# A nanobody against a TIGR02444 family protein

The target is a TIGR02444 family protein from Aliidiomarina, possibly a single domain of it. Its binding site is largely helical and mixes nonpolar side chains with charged and polar ones.

Target sequence: MAGTKRDSTSAAKRGLSYQTLWQAALQIYQEPGMQARLIAAQDNAGDNVNLALLQIYLQRQGNALSEAQFSQLAASLQPFSAQHTGQLRKLRRELLASEALDEKSRQQLKEHLLAAELTLEAVEQRLLVDLYNQL

Starting nanobody: QVQLVESGGGLVQAGGSLRLSCVVSGSIFIHYQVGWYRQAPGKQRELVAAINSEENTYYVDSVKGRFTISKDNAKKTVYLQMNSLKPEDTADYFCNLGYPYSSGYHVWGQGTQVTVSS

Predicted structure:
């Protein structure tokens, strides 16, 4: 696949860092009603919470993503999220409900699955930042 | 079982300092994101400070410059150093393990009370 060509001025970084999005997303997520709104959008429409938080952050900066840009980012994120993070969550729920597990094994698996899921969620946010900066 | 145990709360005069500790049981501490939350009577629980696995930190505006979050991976402990305490910092303080803006798993501690008198 051929790479996109741009002059050095158009290649200038948009300047979003992982730390900046992480901090802004935490602040937005704590606002009254925001958690419920974002979880409902995820449950009802399949919206990616990290992308929704990025859009809110950008809107407040006067730099909202266009519908096309938003859709492009959503489409780029969806394969990773569906194939990895989503599958891990599904596995966690099914495995931890299994009657084959004794309680000691259940608690050990719960700990490891939590750590893996948290790692994947962080990876998704970093991926989003990279994709945004390459628009 | 992953458990979080807070300590270090108490009664302190305005302008004083306290250090809260959150000891996390479990083998995978280094990968965790930990937040300190507080809840005053009749108020919603609010995030005060957070530290992620890369040691990036977050502080709510009302505590910036006064509070410092840190962790000790060897002791599996997250600290909240609270300086220049004000009466409005009076609350129950809770540590939480989890990714705050996802539907993922969260673990809460039992809490520790901080009371700041005038």
């Amino acid at each position: 696949m051929a790479g996109t060509k741009r002059d050095s001025t158009s290649a200038a970084k948009r300047g979003l860092s992982y730390q900046t999005l992480w901090q802004a997303a935490l602040q937005i997520y704590q606002e009254p009603g925001m958690q419920a709104r974002l979880i409902a959008a995820q449950d009802n429409a399949g919206d990616n919470v990290n992308l929704a938080l990025l859009q809110i952050y950008l809107q407040r900066q006067g730099n909202a993503l266009s519908e096309a840009q938003f859709s492009q980012l959503a489409a780029s994120l969806q394969p990773f999220s569906a194939q990895h993070t989503g599958q891990l969550r599904k596995l966690r729920r099914e495995l931890l409900a299994s009657e084959a597990l004794d309680e000691k094994s259940r608690q050990q698996l719960k700990e490891h699955l939590l750590a893996a899921e948290l790692t994947l969620e962080a990876v998704e946010q970093r991926l989003l930042v990279d994709l945004y900066n390459q628009l | 079982q992953v458990q979080l145990v807070e300590s270090g709360g108490g009664l302190v005069q305005a302008g004083g300092s306290l250090r809260l500790s959150c000891v996390v049981s479990g083998s995978i501490f280094i990968h965790y994101q930990v937040g300190w939350y507080r809840q005053a009577p009749g108020k919603q629980r609010e995030l005060v400070a957070a530290i992620n696995s890369e040691e990036n930190t977050y502080y709510v505006d009302s505590v910036k410059g006064r509070f410092t979050i840190s962790k000790d991976n060897a002791k599996k402990t997250v600290y909240l150093q609270m300086n220049s305490l004000k009466p409005e910092d009076t609350a129950d303080y809770f540590c939480n393990l989890g990714y705050p803006y996802s539907s993922g798993y969260h673990v809460w501690g039992q809490g520790t009370q901080v009371t700041v008198s005038s």

Residues are numbered sequentially along each chain, without an antibody numbering scheme. Initially, the binder's CDR1 loop lies by target Glu111, CDR2 covers target Trp22, and CDR3 reaches between target Tyr29 and Glu121. All structures and binding effects here, however plausible, are computed rather than measured.

## CDR3 and the CDR1 edge

The first variant carries P100G, and the takeaway is that predicted binding improves. Binder Pro100 rests against target Leu26, whereas glycine only grazes the target's Tyr29, Leu118 and Glu121. The neighboring binder Tyr101 gains a backbone hydrogen bond to target Tyr29, suggesting that a more flexible CDR3 settles better. Gly100 is carried forward.

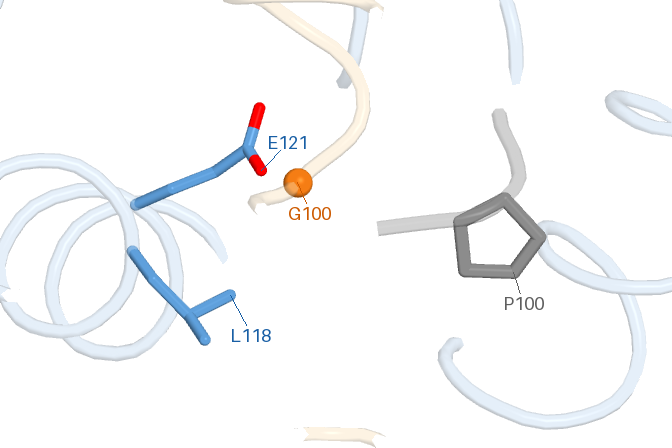
P100G near target Leu118 and Glu121, with the old side chain in gray, the new in orange and target residues in blue. Here and below, any dashes link polar atoms that lie close in one sampled model; the discussion ignores those that don't recur across predictions.

The effect of S102Y with S103A on modelled binding is detrimental. In CDR3, Tyr102 keeps the serine's backbone bonds but trades its side-chain bond to target Glu121 for bonds to Asn50 and Glu124, and adds packing. Binder position 103 stays loosely engaged. The added contacts do not explain the setback, and neither mutation is retained.

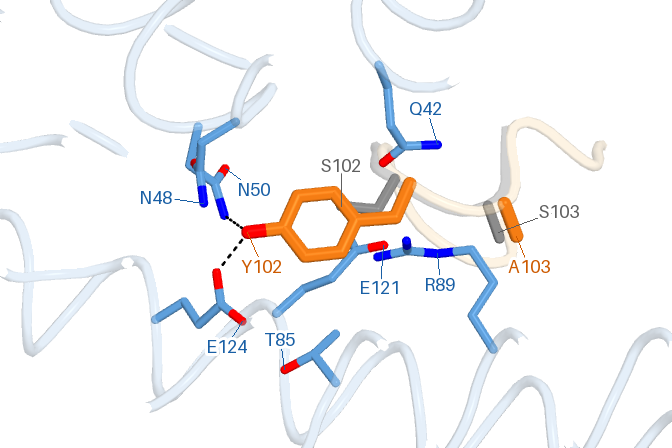
S102Y and S103A with target Gln42, Asn50, Glu121 and Glu124.

For I28V with Y101F, the prediction is improved binding. In CDR1, Val28 keeps the packing on target Glu111 and Ala115, adds His112 and forms a backbone bond to Glu111. In CDR3, Phe101 gives up tyrosine's hydrogen bond to the target's Leu26 backbone but stays among Ala25, Leu26, Tyr29 and Leu53, and now touches Trp22. A plain ring plausibly suits this nonpolar pocket, though the credit cannot be divided. Both mutations join the best design so far.

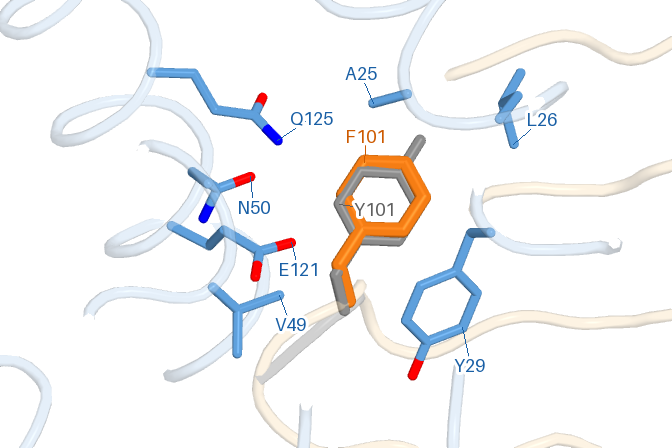
Y101F among target Ala25, Leu26, Tyr29 and Glu121.

## Around the target's Trp22

With A50I, predicted binding holds steady. This CDR2 residue already touches target Trp22, and isoleucine extends to Leu26. However, binder Leu47 loses its own contact with Leu26, so the packing may simply be redistributed. Alanine stays.

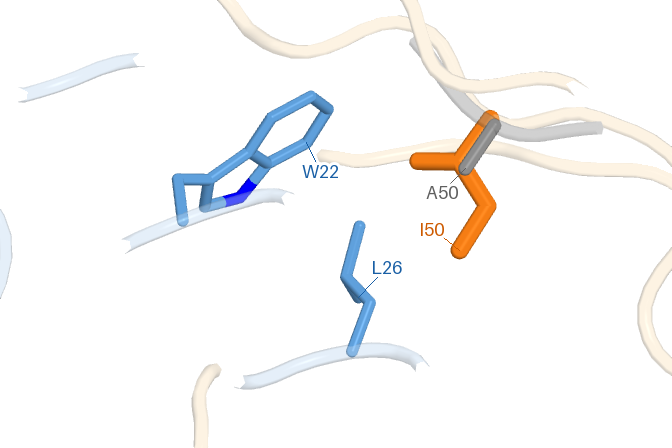
A50I beside target Trp22 and Leu26.

The computed effect of H31M with Q33I, both in CDR1, is neutral. Met31 packs against target Ala115 and Thr119, which histidine only brushes. Ile33 meets target Leu118 but forfeits glutamine's hydrogen bond and packing with Trp22. Gains and losses may cancel, and the pair is set aside.

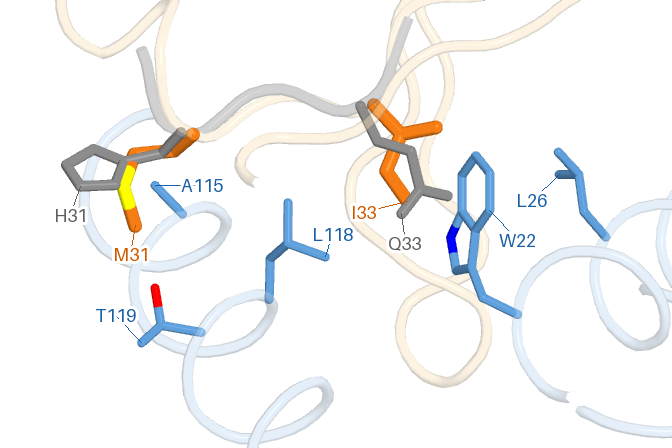
H31M and Q33I with target Trp22, Ala115, Leu118 and Thr119.

## CDR3 beside Glu121

The prediction for Y99K with S102H is impaired binding. Lys99 lies against target Leu114, as tyrosine does. His102 keeps the hydrogen bond to target Arg89 and adds one to Glu117, but loses serine's side-chain bond to Glu121, while binder Phe101 parts from Trp22. Both rings tried at 102 accompany a decline, hinting that a small residue fits better, though neither is tested alone. Both mutations are dropped.

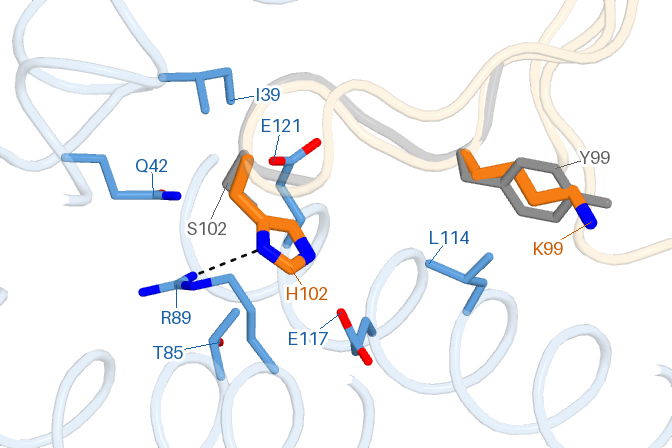
S102H and Y99K with target Arg89, Leu114, Glu117 and Glu121.

The takeaway for F101K is that modelled binding holds steady. Lysine loses the contact with target Trp22 but preserves the packing on Ala25, Leu26, Tyr29 and Leu53, and forms a salt bridge with Glu121. Its long hydrocarbon stem apparently stands in for the ring, while its charge finds a partner. Phe101 remains.

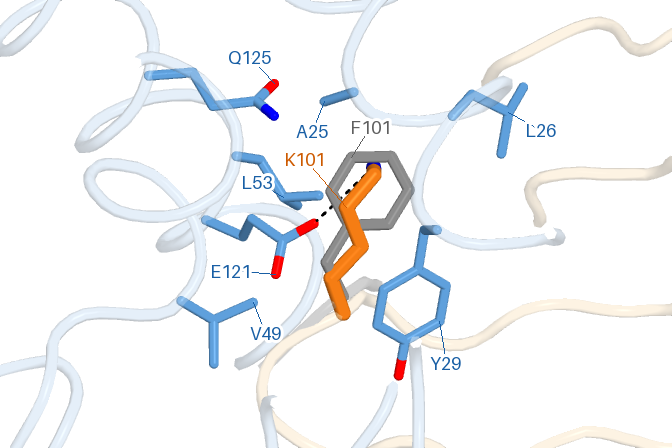
F101K among target Ala25, Leu26, Tyr29, Leu53 and Glu121.

## The flanking loops and position 100

The predicted effect of Y58I with G100L is detrimental. In CDR2, Ile58 keeps target Trp22 and Gln23 but exchanges Leu26 for Gln19. In CDR3, Leu100 presses on target Glu117, Leu118 and Glu121, and binder Gln33 loses its hydrogen bond to Trp22. Either the missing aromatic ring or the added bulk could be responsible, and neither mutation is kept.

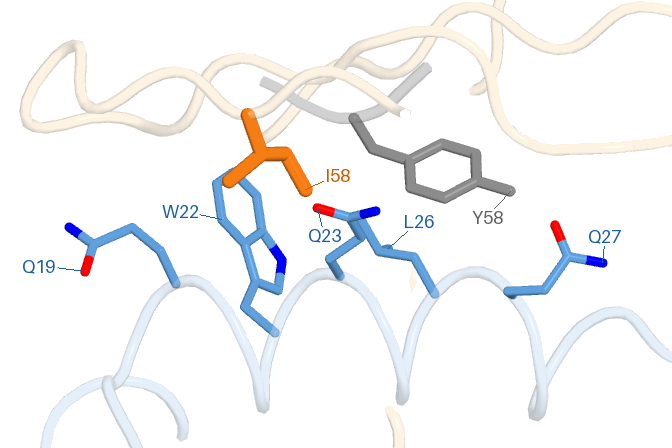
Y58I beside target Gln19, Trp22, Gln23 and Leu26.

For S27R, the model gives essentially unaltered binding. In CDR1, arginine retains the backbone bond to target Glu111, replaces serine's side-chain hydrogen bond with a salt bridge, and touches Gln108. Water may weaken such a charge pair at the edge of the site. Serine stays.

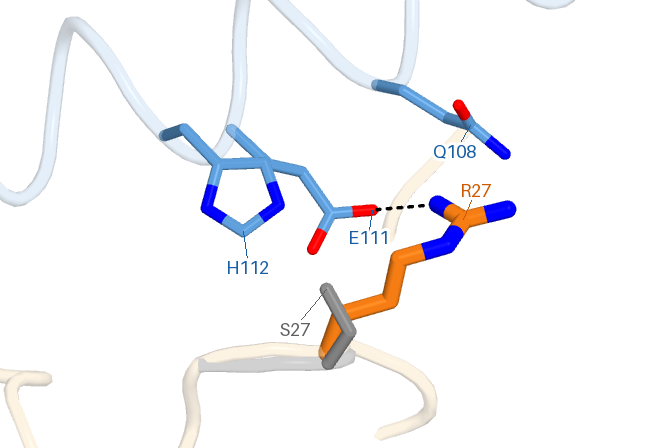
S27R near target Gln108, Glu111 and His112.

With N56M and G100L together, predicted binding deteriorates. In CDR2, Met56 swaps asparagine's hydrogen bond to target Gln19 for packing on Tyr18 and Gln19, while still touching Trp22. Leu100 again meets target Glu117, Leu118 and Glu121. Its presence in another weaker variant casts suspicion on bulk at 100, without isolating it. The best design so far is unchanged.

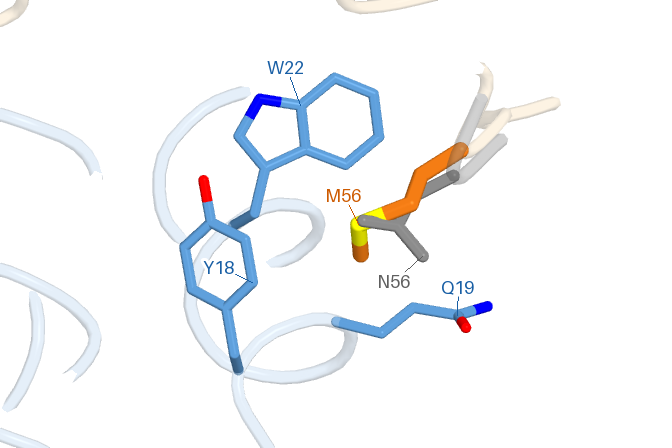
N56M beside target Tyr18, Gln19 and Trp22.

## The Leu114 face and the central pocket

The effect of Y99F on computed binding is neutral. Either CDR3 ring packs against target Leu114, and tyrosine's hydroxyl makes no hydrogen bond to the target, so its removal presumably costs little. Tyr99 is retained.

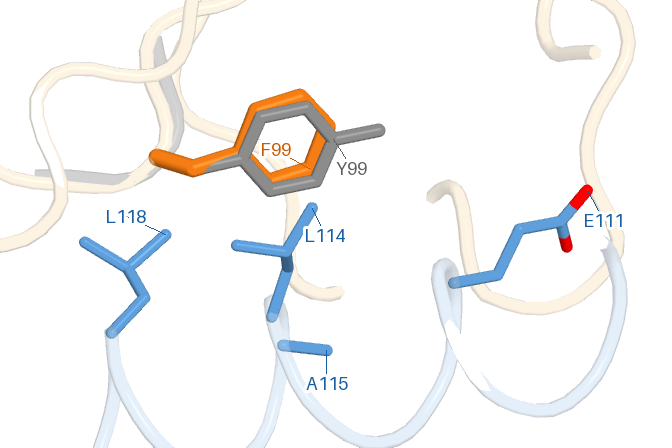
Y99F near target Glu111, Leu114, Ala115 and Leu118.

For F101D, the prediction is severely impaired binding. Aspartate keeps only the packing on target Tyr29 and the backbone bond to Glu121, losing Trp22, Ala25, Leu26 and Leu53. Unlike lysine, it is probably too short to fill the pocket, and it brings negative charge near Glu121. Phe101 stays.

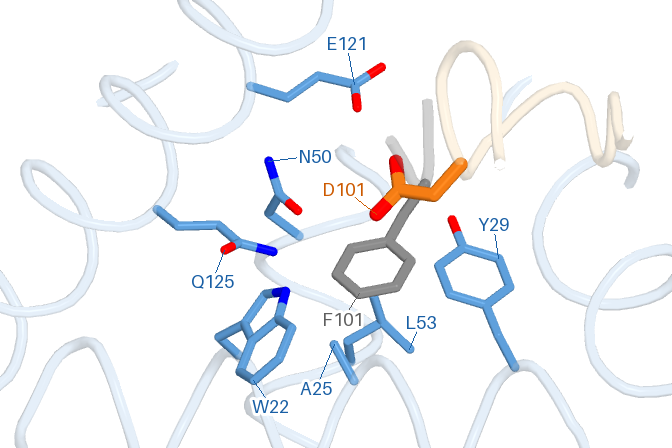
F101D with target Trp22, Ala25, Tyr29, Leu53 and Glu121.

The takeaway for V28G with G100I is that predicted binding deteriorates sharply. Gly28 merely grazes target Ala115, giving up valine's contacts with Glu111 and His112. Ile100 packs on target Leu114, Glu117 and Leu118, while binder Tyr99 loses Leu114 and Phe101 loses Trp22. A loosened CDR1 and a crowded CDR3 may both contribute. Neither mutation is adopted.

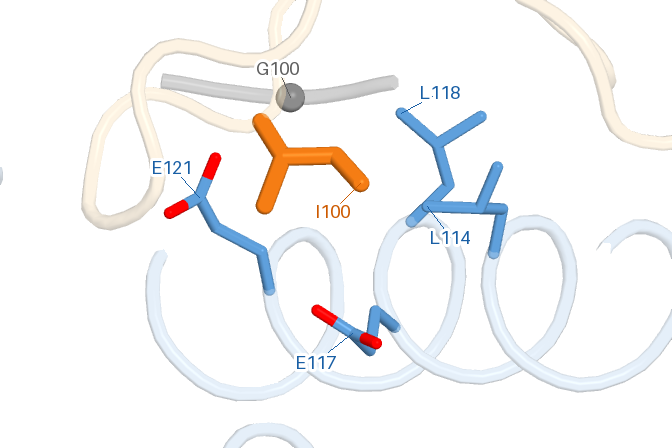
G100I beside target Leu114, Glu117, Leu118 and Glu121.

## CDR2 and the rim of the site

The modelled effect of T57E with Y99F is neutral. Binder position 57 bonds to target Gln23 through its backbone, which glutamate does as readily as threonine, and Phe99 again rests on target Leu114. With these contacts preserved and nothing gained, the pair is left out.

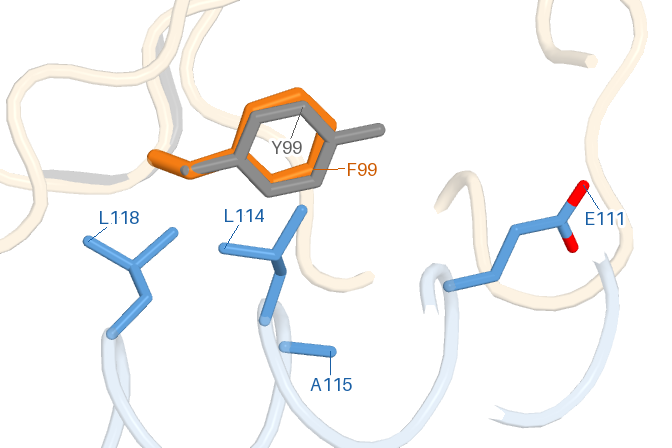
Y99F with target Leu114 and nearby Glu111, Ala115 and Leu118.

The prediction for N56Y is largely unaltered binding. Like methionine earlier, tyrosine trades the hydrogen bond to target Gln19 for packing across Tyr18, Gln19 and Trp22. That this exchange is tolerated points further toward G100L as the liability in the N56M variant. Asn56 remains.

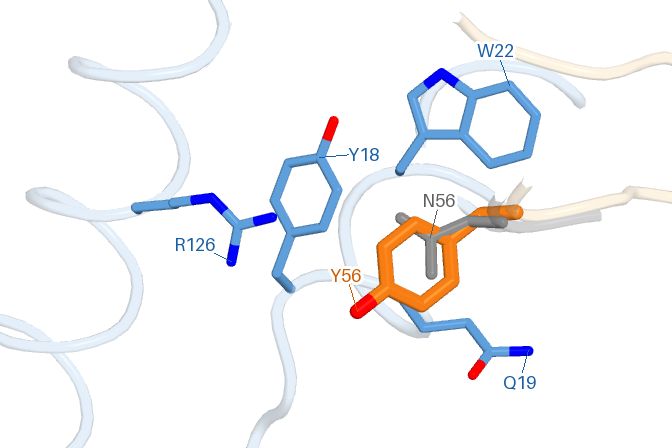
N56Y near target Tyr18, Gln19, Trp22 and Arg126.

With Y32V and E54D, predicted binding improves. In CDR1, Val32 loses tyrosine's hydrogen bond to target Glu111 and only skims Leu118. In CDR2, Asp54 preserves the salt bridge to target Arg126 with a shorter side chain, and nearby binder Asn56 gains packing on Gln19. These contacts do not clearly explain the gain or assign it to either mutation. Both are kept.

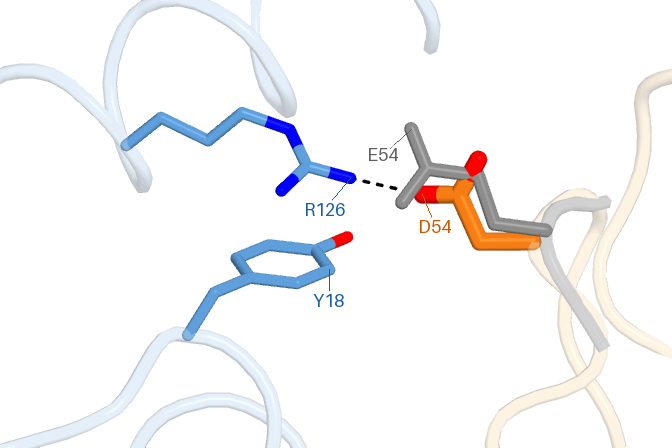
E54D near target Tyr18 and Arg126.

## The assembled interface

The best design overall combines I28V, Y32V, E54D, P100G and Y101F. It is predicted to bind far better than the starting nanobody, and its interface is modelled with confidence.

Final nanobody: QVQLVESGGGLVQAGGSLRLSCVVSGSVFIHVQVGWYRQAPGKQRELVAAINSDENTYYVDSVKGRFTISKDNAKKTVYLQMNSLKPEDTADYFCNLGYGFSSGYHVWGQGTQVTVSS

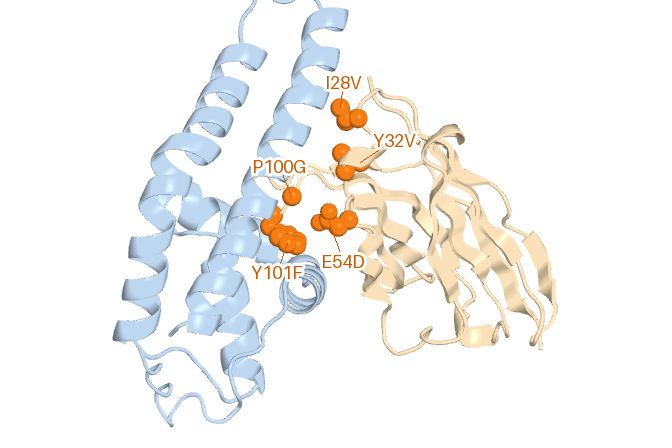
The final complex, with the target in pale blue, the binder in pale orange and side chains that differ from the start as orange spheres.

## What this target wants

The predictions favor a side chain at binder position 101 with enough nonpolar reach to fill the pocket formed by target Ala25, Leu26, Tyr29 and Leu53. Phenylalanine serves and lysine does about as well, but aspartate should be avoided. On either side, they favor small residues: Gly100, and Ser102 with its bonds to target Gln42, Arg89 and Glu121. Bulk at these positions consistently accompanies weaker predicted binding, although always alongside another mutation.

Around this center, the favored design covers target Trp22 with binder Gln33 and CDR2, including the aromatic Tyr58, and lays binder Tyr99 and Tyr105 against target Leu114. A compact nonpolar residue at binder position 28 meets target His112 and Ala115, where glycine looks risky, and an acidic residue at 54 pairs with target Arg126. Binder positions 27, 50, 56 and 57 tolerate the replacements tried, but extra packing or charge there brings no predicted gain.